# Reviewing a nanobody against a Copia-like N-terminal domain

A lone glutamate stood out on the largely hydrophobic helical face of the target, a retrotransposon Copia-like N-terminal domain-containing protein from Phaseoleae. Every structure and outcome here came from computational prediction, and none from an assay.

Target sequence: MASLGPILPISGTPTITTEKLNGKNYLSWAASMELWFLGQGYHNHLEMEDPEGSDESRAKWKKLDFQLCVVLWQSVETGILGTLRAFKTCYSFWKKAQNIYANDI

Starting nanobody: QVQLVESGGGLVQAGGSLRLSCTASGRTSSIVTMAWFRQAPGKEREFLATVIWSNGSTYYMDSVKGRFTISRDKGKNTVYLQMDSLKPEDTAVYYCTALALYGGLRRYWGQGTQVTVSS

Modelled complex:
Amino acid sequence: MASLGPILPISGTPTITTEKLNGKNYLSWAASMELWFLGQGYHNHLEMEDPEGSDESRAKWKKLDFQLCVVLWQSVETGILGTLRAFKTCYSFWKKAQNIYANDI
Amino acid sequence: QVQLVESGGGLVQAGGSLRLSCTASGRTSSIVTMAWFRQAPGKEREFLATVIWSNGSTYYMDSVKGRFTISRDKGKNTVYLQMDSLKPEDTAVYYCTALALYGGLRRYWGQGTQVTVSS
């Protein structure tokens, strides 16, 4: 399994060990990414679009959110990324990936 | 939905051990991961450990690695947290959670069980 490589901090944090999202492996991919966000302390970026707070704290949150969203972009197969690239927040990307690829309903 | 029932909390002396259990019921076939969190008085809720339900892979935060062990029994739909070498700072309410696919990916929470570690 290919790791998400050098753009991910792995020291003291979970290692992403699943294959990239490929349309057949949503549950494995989702579990690994959710764990990574938990281990980084950023799980709330999967749960909400825009936090409450001062203008400064919201700006810091949004900058980090986009950096985290790039991790999500890199975690999917190239063909899938074309569908999902329009989603530039972790929350919107996460929800859209779930909507398209979570086929247990 | 998934319902979670925790047990095993209580009072224990520092250096001691305690084993928490959490049994899932309902749509348990949709469980993706189970995990333990805790919340000490006046502190934010802290993620501790998780197990991927399908293959048993585990992950631990550094604060508990080497002292706590998460394990699962798929046949009983039960996750365990074995807590060894307990310290007073481990005193908290411990929460079992399940991440499950039901109309979307949702996290379900137990009611929590109190663990108190006395010196």
């Amino acid at each position: 399994m290919a790791s998400l490589g050098p753009i991910l901090p792995i020291s003291g944090t979970p290692t992403i060990t699943t294959e990239k999202l490929n349309g057949k492996n949503y549950l494995s991919w989702a579990a690994s990414m959710e764990l990574w966000f938990l281990g980084q302390g950023y799980h709330n970026h999967l749960e909400m679009e825009d936090p409450e707070g001062s203008d400064e704290s919201r700006a810091k949150w949004k900058k980090l959110d986009f950096q985290l969203c790039v991790v999500l972009w890199q975690s999917v197969e190239t063909g899938i990324l074309g569908t999902l690239r329009a989603f530039k927040t972790c929350y919107s990307f996460w929800k859209k990936a779930q909507n398209i690829y979570a086929n247990d309903i | 939905q998934v319902q979670l029932v925790e047990s095993g909390g209580g009072l224990v002396q520092a250096g001691g051990s305690l084993r928490l259990s959490c049994t899932a019921s309902g749509r348990t076939s949709s469980i993706v991961t189970m995990a333990w969190f805790r919340q000490a008085p006046g502190k934010e809720r802290e993620f501790l450990a998780t197990v991927i339900w399908s293959n048993g892979s585990t992950y631990y935060m550094d604060s508990v690695k080497g002292r706590f062990t998460i394990s699962r029994d798929k046949g009983k739909n039960t996750v365990y947290l074995q807590m060894d070498s307990l310290k007073p700072e481990d005193t908290a309410v411990y929460y079992c959670t399940a991440l499950a696919l039901y109309g979307g990916l949702r996290r379900y929470w137990g009611q929590g069980t109190q663990v108190t570690v006395s010196s």

Numbering runs sequentially along each chain, without an antibody scheme. That glutamate, target Glu34, formed a salt bridge with binder Arg107, while binder Phe37 and Phe47 lay against target Leu38. All substitutions were in the binder, and each variant was built on and compared with the best design so far, called the reference.

## Tyr59 to Leu, Leu105 to Ser

Tyr59, in CDR2, had rested on target Thr13, Pro14 and Leu35. Leu105, in CDR3, had made a backbone hydrogen bond to target Gln98. Under these substitutions, predicted binding was far worse. No reliable pose emerged to show which was responsible.

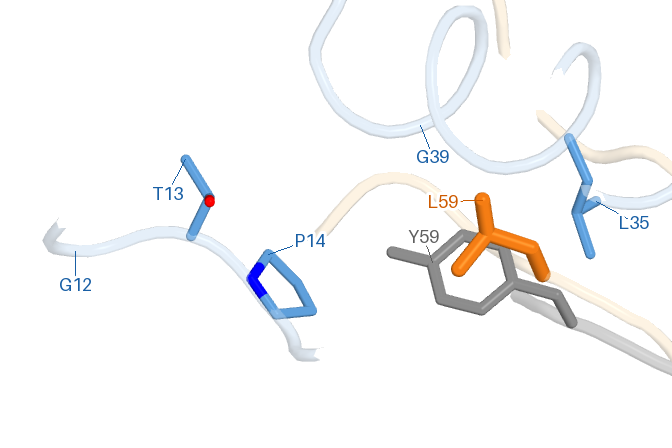
Tyr59 to Leu near target Thr13, Pro14 and Leu35, with the old side chain gray, the new one orange and target residues blue. Dashes in these pictures mark polar contacts in a single prediction; the text counts only contacts that most of the models share.

## Tyr59 to Asn, Leu105 to Asp

An amide replaced the ring on target Pro14, and an acid replaced the leucine by target Gln98. Introducing them greatly decreased predicted affinity. The binder could not be placed with confidence, perhaps because it had lost hydrophobic surface.

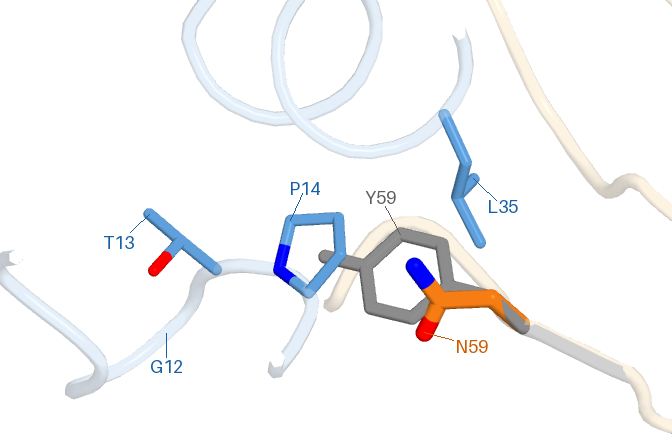
Tyr59 to Asn, overlaid on the reference pose, beside target Thr13, Pro14 and Leu35.

## Tyr59 to Leu, Gly103 to Met, Arg107 to Asn

Tyr59 changed along with CDR3's Gly103, which had grazed target Ile105, and Arg107, the partner of target Glu34. With these in place, the binder was expected to bind far worse. Its pose was uncertain, but losing the positive charge was a plausible cost.

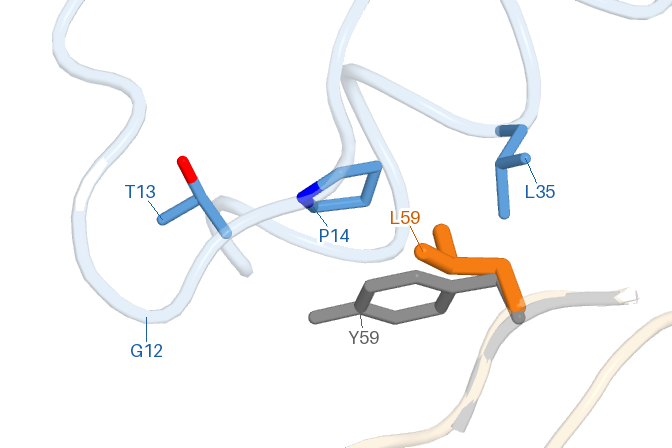
Tyr59 to Leu, overlaid on the reference pose, near target Pro14 and Leu35.

## Leu101 to Asn, Leu105 to Ile

In CDR3, Leu101 had leaned on target Leu27, and the backbone of Leu105 had bonded to target Gln98. Against the reference, this variant lost heavily on predicted affinity. No dependable pose resulted, though polar asparagine seemed a poor partner for a leucine.

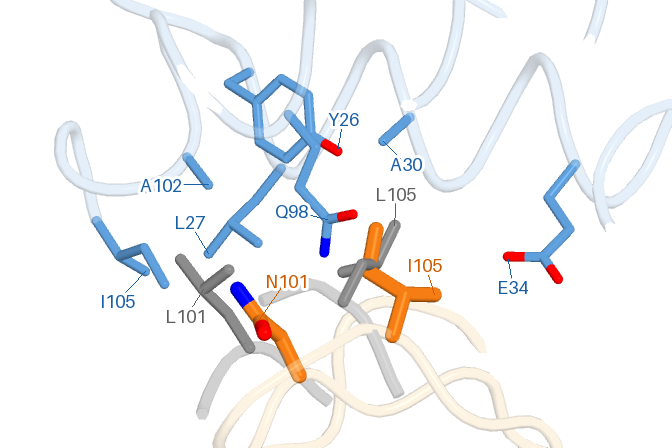
Leu101 to Asn and Leu105 to Ile among target Leu27, Ala30 and Gln98.

## Tyr59 to Ile, Arg107 to Lys

Isoleucine replaced the ring on target Pro14, and lysine the arginine paired with target Glu34. Modelled binding under this pair was far worse, and the pose was unresolved. Keeping a positive charge was not enough here, possibly because lysine lacks arginine's broad hydrogen-bonding group.

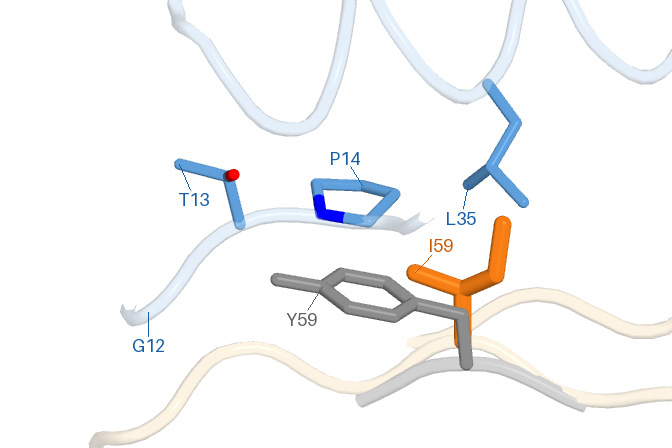
Tyr59 to Ile, laid onto the reference pose, by target Thr13, Pro14 and Leu35.

## Tyr59 to Trp, Leu105 to Phe

Larger aromatics replaced the residues touching target Pro14 and Gln98. Introducing them left predicted affinity about unchanged, so the starting design remained the reference.

In a shifted pose, Trp59 hydrogen-bonded to the backbone of target Thr15, and Phe105 nestled against target Tyr26, Ala30 and Trp94. Binder Gly103 took over the backbone bond to target Gln98. Binder Phe37 gained target Leu35, and binder Phe47 moved from target Leu38 to Pro14. Gains and losses may have cancelled.

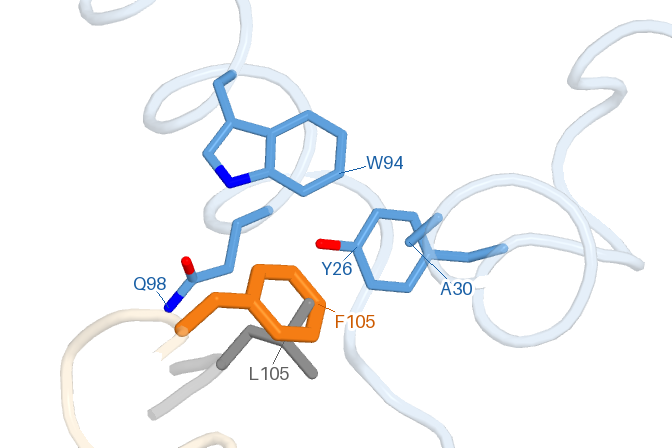
Leu105 to Phe with target Tyr26, Ala30, Trp94 and Gln98.

## Tyr59 to Ala, Gly104 to Ile, Arg107 to Thr

Tyr59 had covered target Pro14, Gly104 had brushed target Gln98, and Arg107 had paired with target Glu34. With all three replaced, the binder was predicted to bind far worse. No credible pose formed, and both the lost charge and a less flexible CDR3 could have contributed.

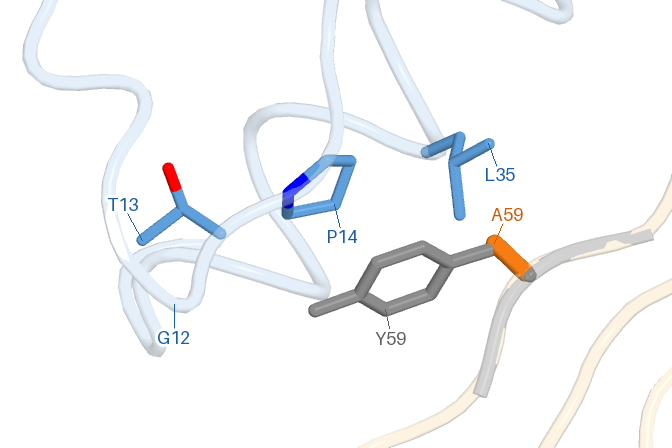
Tyr59 to Ala, superposed on the reference pose, near target Pro14 and Leu35.

## Tyr59 to Leu, Arg107 to Ile

Aliphatic side chains replaced the partners of target Pro14 and Glu34. This variant fell far behind the reference on computed affinity. Its placement was unreliable, but isoleucine could not have kept the salt bridge.

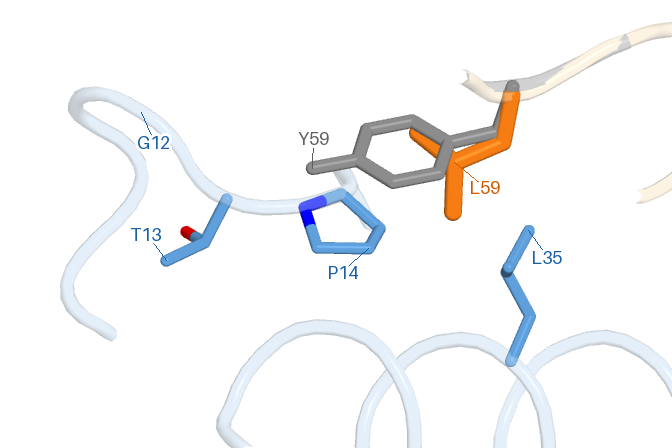
Tyr59 to Leu, set on the reference pose, beside target Thr13 and Pro14.

## Gly103 to Arg, Leu105 to Asn, Arg107 to Pro

These CDR3 residues had respectively skimmed target Ile105, bonded to target Gln98 and paired with target Glu34. Under the substitutions, predicted binding was far worse, with no trustworthy pose. Proline may have distorted the loop, and an arginine elsewhere apparently did not compensate.

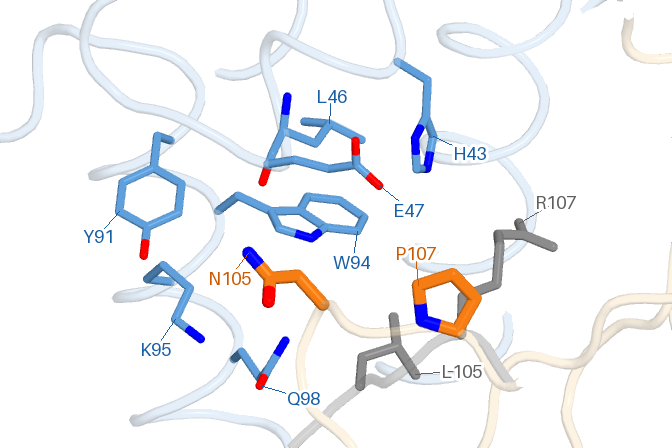
Leu105 to Asn and Arg107 to Pro, overlaid on the reference pose, with target His43, Trp94 and Gln98.

## Tyr59 to Asp, Arg107 to Met

An acid replaced the ring on target Pro14 and Leu35, and a neutral chain replaced the partner of target Glu34. Introducing them sharply decreased modelled affinity. The pose was undetermined, though a charge beside nonpolar residues and a missing salt bridge were both likely liabilities.

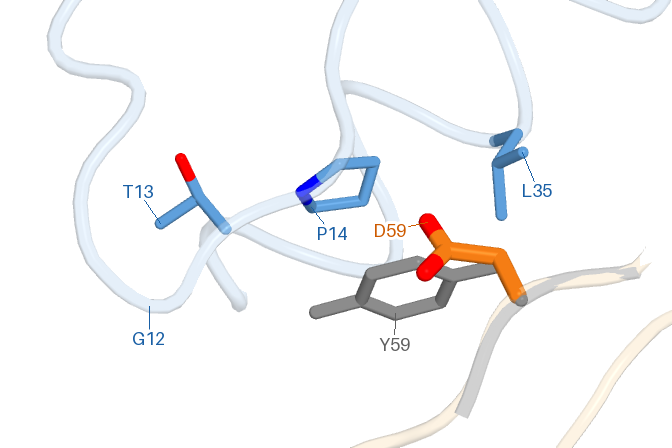
Tyr59 to Asp, laid onto the reference pose, near target Pro14 and Leu35.

## Val32 to Ile, Tyr59 to Gln

Val32, in CDR1, had touched target Leu27 and Ala31, and Tyr59 had lain across target Thr13, Pro14 and Leu35. With these substitutions in place, the binder was predicted to bind far better, and it became the reference.

The pose shifted. Ile32 kept target Leu27, while Gln59 only brushed target Pro14 and Thr15. Binder Phe37 gained target Leu35, binder Met61 reached target Thr13, and binder Phe47 traded target Leu38 for Pro14. The benefit may have come from this reseating, although the tryptophan variant had shared some of these moves without gaining. Neither substitution could be credited alone.

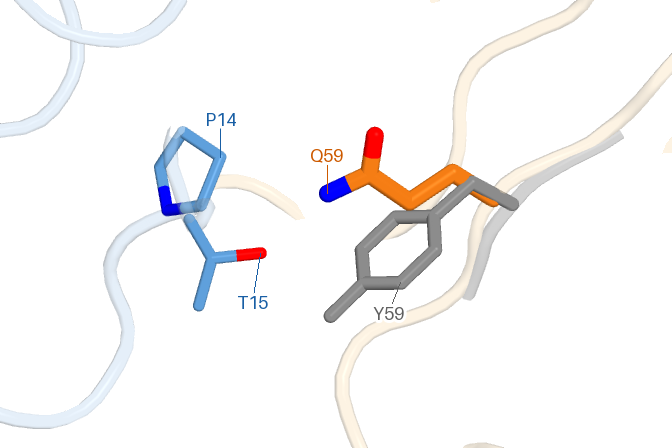
Tyr59 to Gln beside target Pro14 and Thr15, with the old binder laid onto the new pose.

## Leu101 to Thr, Gly103 to Pro

Leu101 had rested on target Leu27, and Gly103 had lightly touched target Gln98. Against the new reference, this variant lost by a wide margin on predicted affinity.

Thr101 still met target Leu27, but Pro103 made no lasting contact. Binder Gln59 gained target Pro14, while binder Phe37 and Trp109 lost target Leu35 and Leu38, respectively. A smaller side chain or a stiffer loop may have loosened the framework's packing.

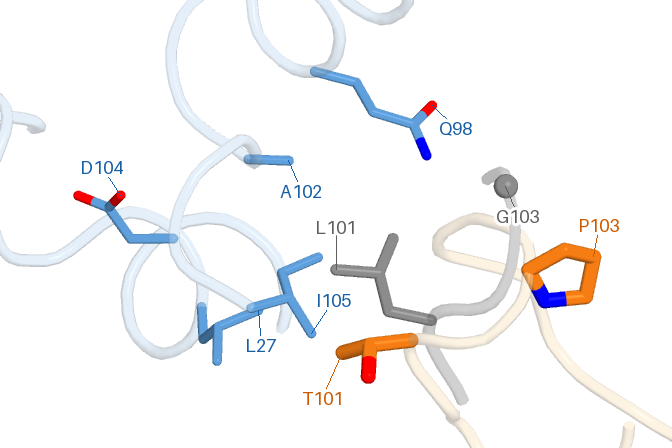
Leu101 to Thr and Gly103 to Pro with target Leu27, Gln98 and Ile105.

## Leu99 to Tyr, Arg107 to Tyr

Leu99, in CDR3, had sat against target Ala31 and Glu34, while Arg107 had touched target Leu38 besides making its salt bridge. Under these substitutions, computed binding was far worse. No convincing pose appeared, plausibly because bulky rings crowded the helix and left its glutamate unpaired.

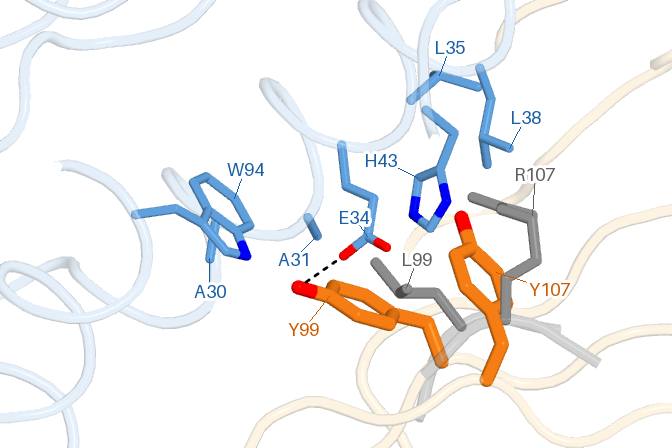
Leu99 to Tyr and Arg107 to Tyr around target Ala31, Glu34 and Leu38.

## Leu99 to Phe, Tyr102 to Ile

Leu99 had contacted target Ala31 and Glu34, whereas Tyr102 had no consistent target partner. Introducing the pair greatly decreased predicted affinity. Phe99 kept the same neighbours, Ile102 stayed unengaged, and binder Met61 lost target Thr13. These modest contact changes did not explain so large a drop.

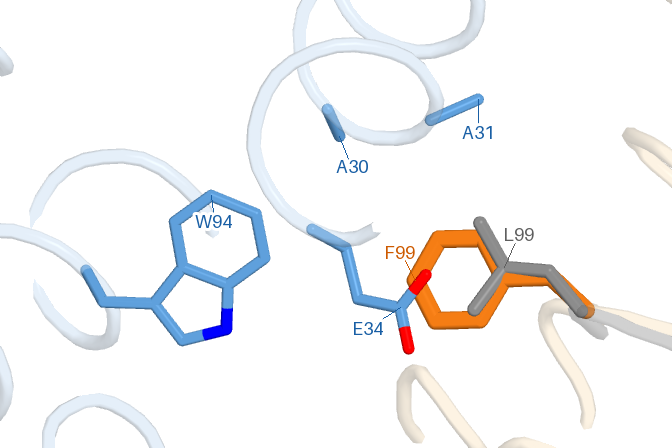
Leu99 to Phe with target Ala30, Ala31, Glu34 and Trp94.

## Arg27 to Ser, Leu105 to Glu

Binder Arg27, in CDR1, had made no stable contact. Leu105 had lain against target Trp94, its backbone bonded to target Gln98. With both replaced, the binder was expected to bind far worse. The pose was uncertain, but an acid probably suited neither that tryptophan nor nearby target Glu34.

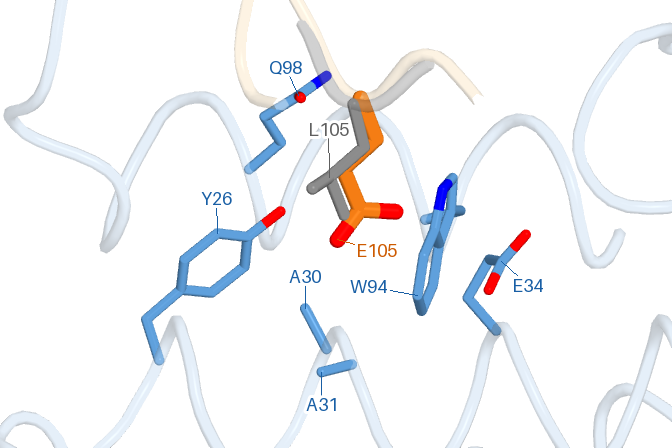
Leu105 to Glu, overlaid on the reference pose, near target Glu34, Trp94 and Gln98.

## Ser29 to Phe, Thr33 to Asn, Leu105 to Met

In CDR1, Ser29 had lacked a regular partner and Thr33 had grazed target Ala31. Leu105 had engaged target Trp94 and Gln98. This variant won on predicted affinity and became the reference.

Phe29 remained unengaged, Asn33 skimmed target Ala31 and Leu35, and Met105 settled on target Ala30. As the pose shifted, binder Gln59 pressed against target Pro14 and hydrogen-bonded to target Thr15. Binder Phe47 gained target Thr13, though it and binder Phe37 left target Leu35. A closer fit to the target's loop may have helped, but no substitution was isolated.

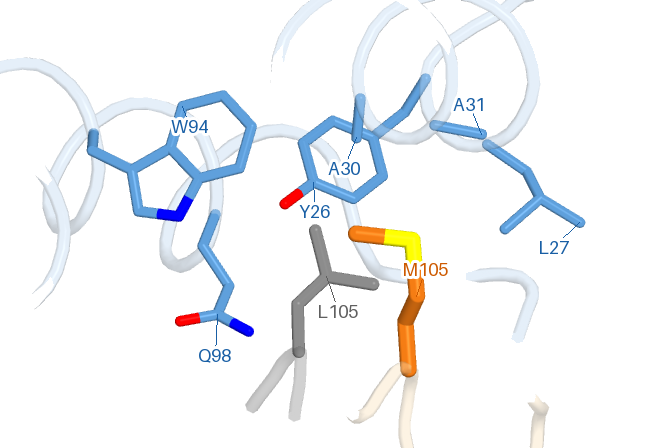
Leu105 to Met among target Tyr26, Ala30, Trp94 and Gln98.

## Ile32 to Val, Asn55 to Asp, Arg106 to Lys

Ile32 had leaned on target Leu27, while Asn55 in CDR2 and Arg106 in CDR3 had no persistent contacts. Under these substitutions, predicted binding was worse. Val32 only grazed target Leu27 and Ala31, and the other two stayed unengaged. The lost methyl group was a plausible cause, though the added negative charge could also have mattered.

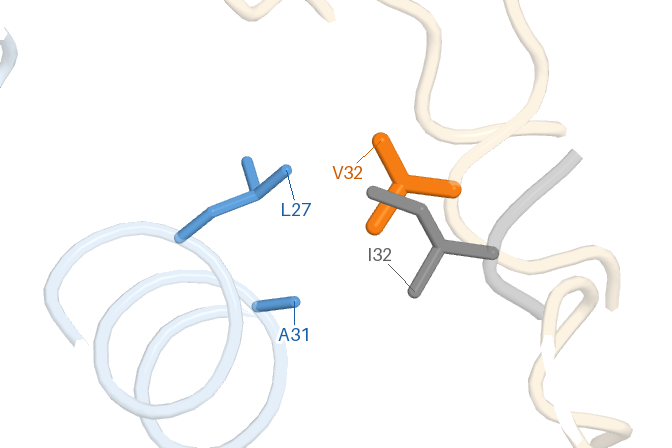
Ile32 to Val beside target Leu27 and Ala31.

## Ile32 to Val, Leu101 to Asn, Met105 to Tyr

Ile32 and Leu101 had shared target Leu27, with Leu101 also reaching target Ile105. Binder Met105 had covered target Ala30. Introducing these substitutions steeply decreased modelled affinity and left no reliable pose. Weaker hydrophobic packing around target Leu27 may have been responsible, as may the bulkier tyrosine.

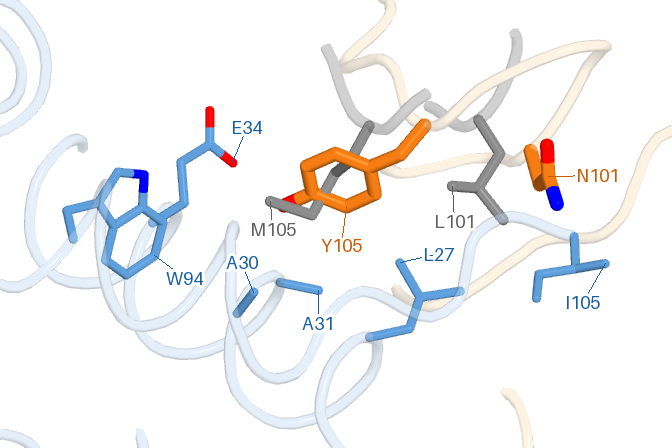
Leu101 to Asn and Met105 to Tyr with target Leu27, Ala30 and Trp94.

## The resulting design

The best design carried Val32 to Ile and Tyr59 to Gln, together with Ser29 to Phe, Thr33 to Asn and Leu105 to Met. It was predicted to bind far better than the start, with moderate confidence in its interface.

Final sequence: QVQLVESGGGLVQAGGSLRLSCTASGRTFSIINMAWFRQAPGKEREFLATVIWSNGSTQYMDSVKGRFTISRDKGKNTVYLQMDSLKPEDTAVYYCTALALYGGMRRYWGQGTQVTVSS

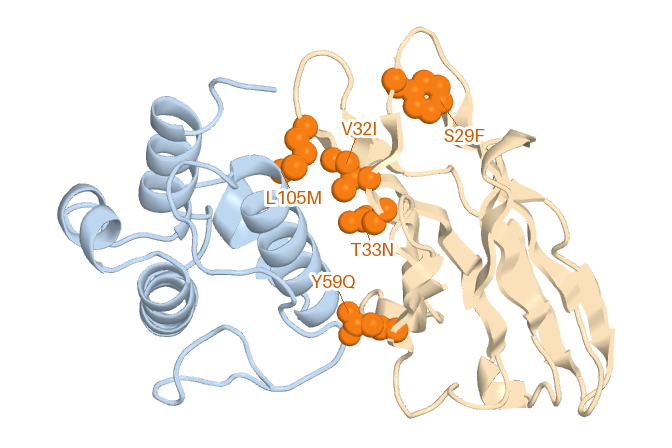
The final complex, with the target pale blue, the binder pale orange and side chains that differ from the start as orange spheres.

## What this target wanted

The predictions favored hydrophobic packing around the salt bridge from binder Arg107 to target Glu34. Aliphatic binder residues suited the helix: Ile32 and Leu101 on target Leu27, Leu99 on target Ala31 and Glu34, and Met105 on target Ala30. Binder Thr50 met target Leu35, and the framework aromatics Phe37 and Trp109 covered target Leu38. The target loop from Thr13 to Thr15 took an aromatic ring from binder Phe47 and hydrogen bonds from binder Gln59.

The predictions disfavored variants that replaced binder Arg107, even with lysine, or that put aromatics at binder position 99, polar residues at 101, or small polar or acidic residues at 105. Variants replacing binder Gly103 or Gly104 also fared poorly. Every variant combined substitutions, so these preferences remained inferences about individual positions.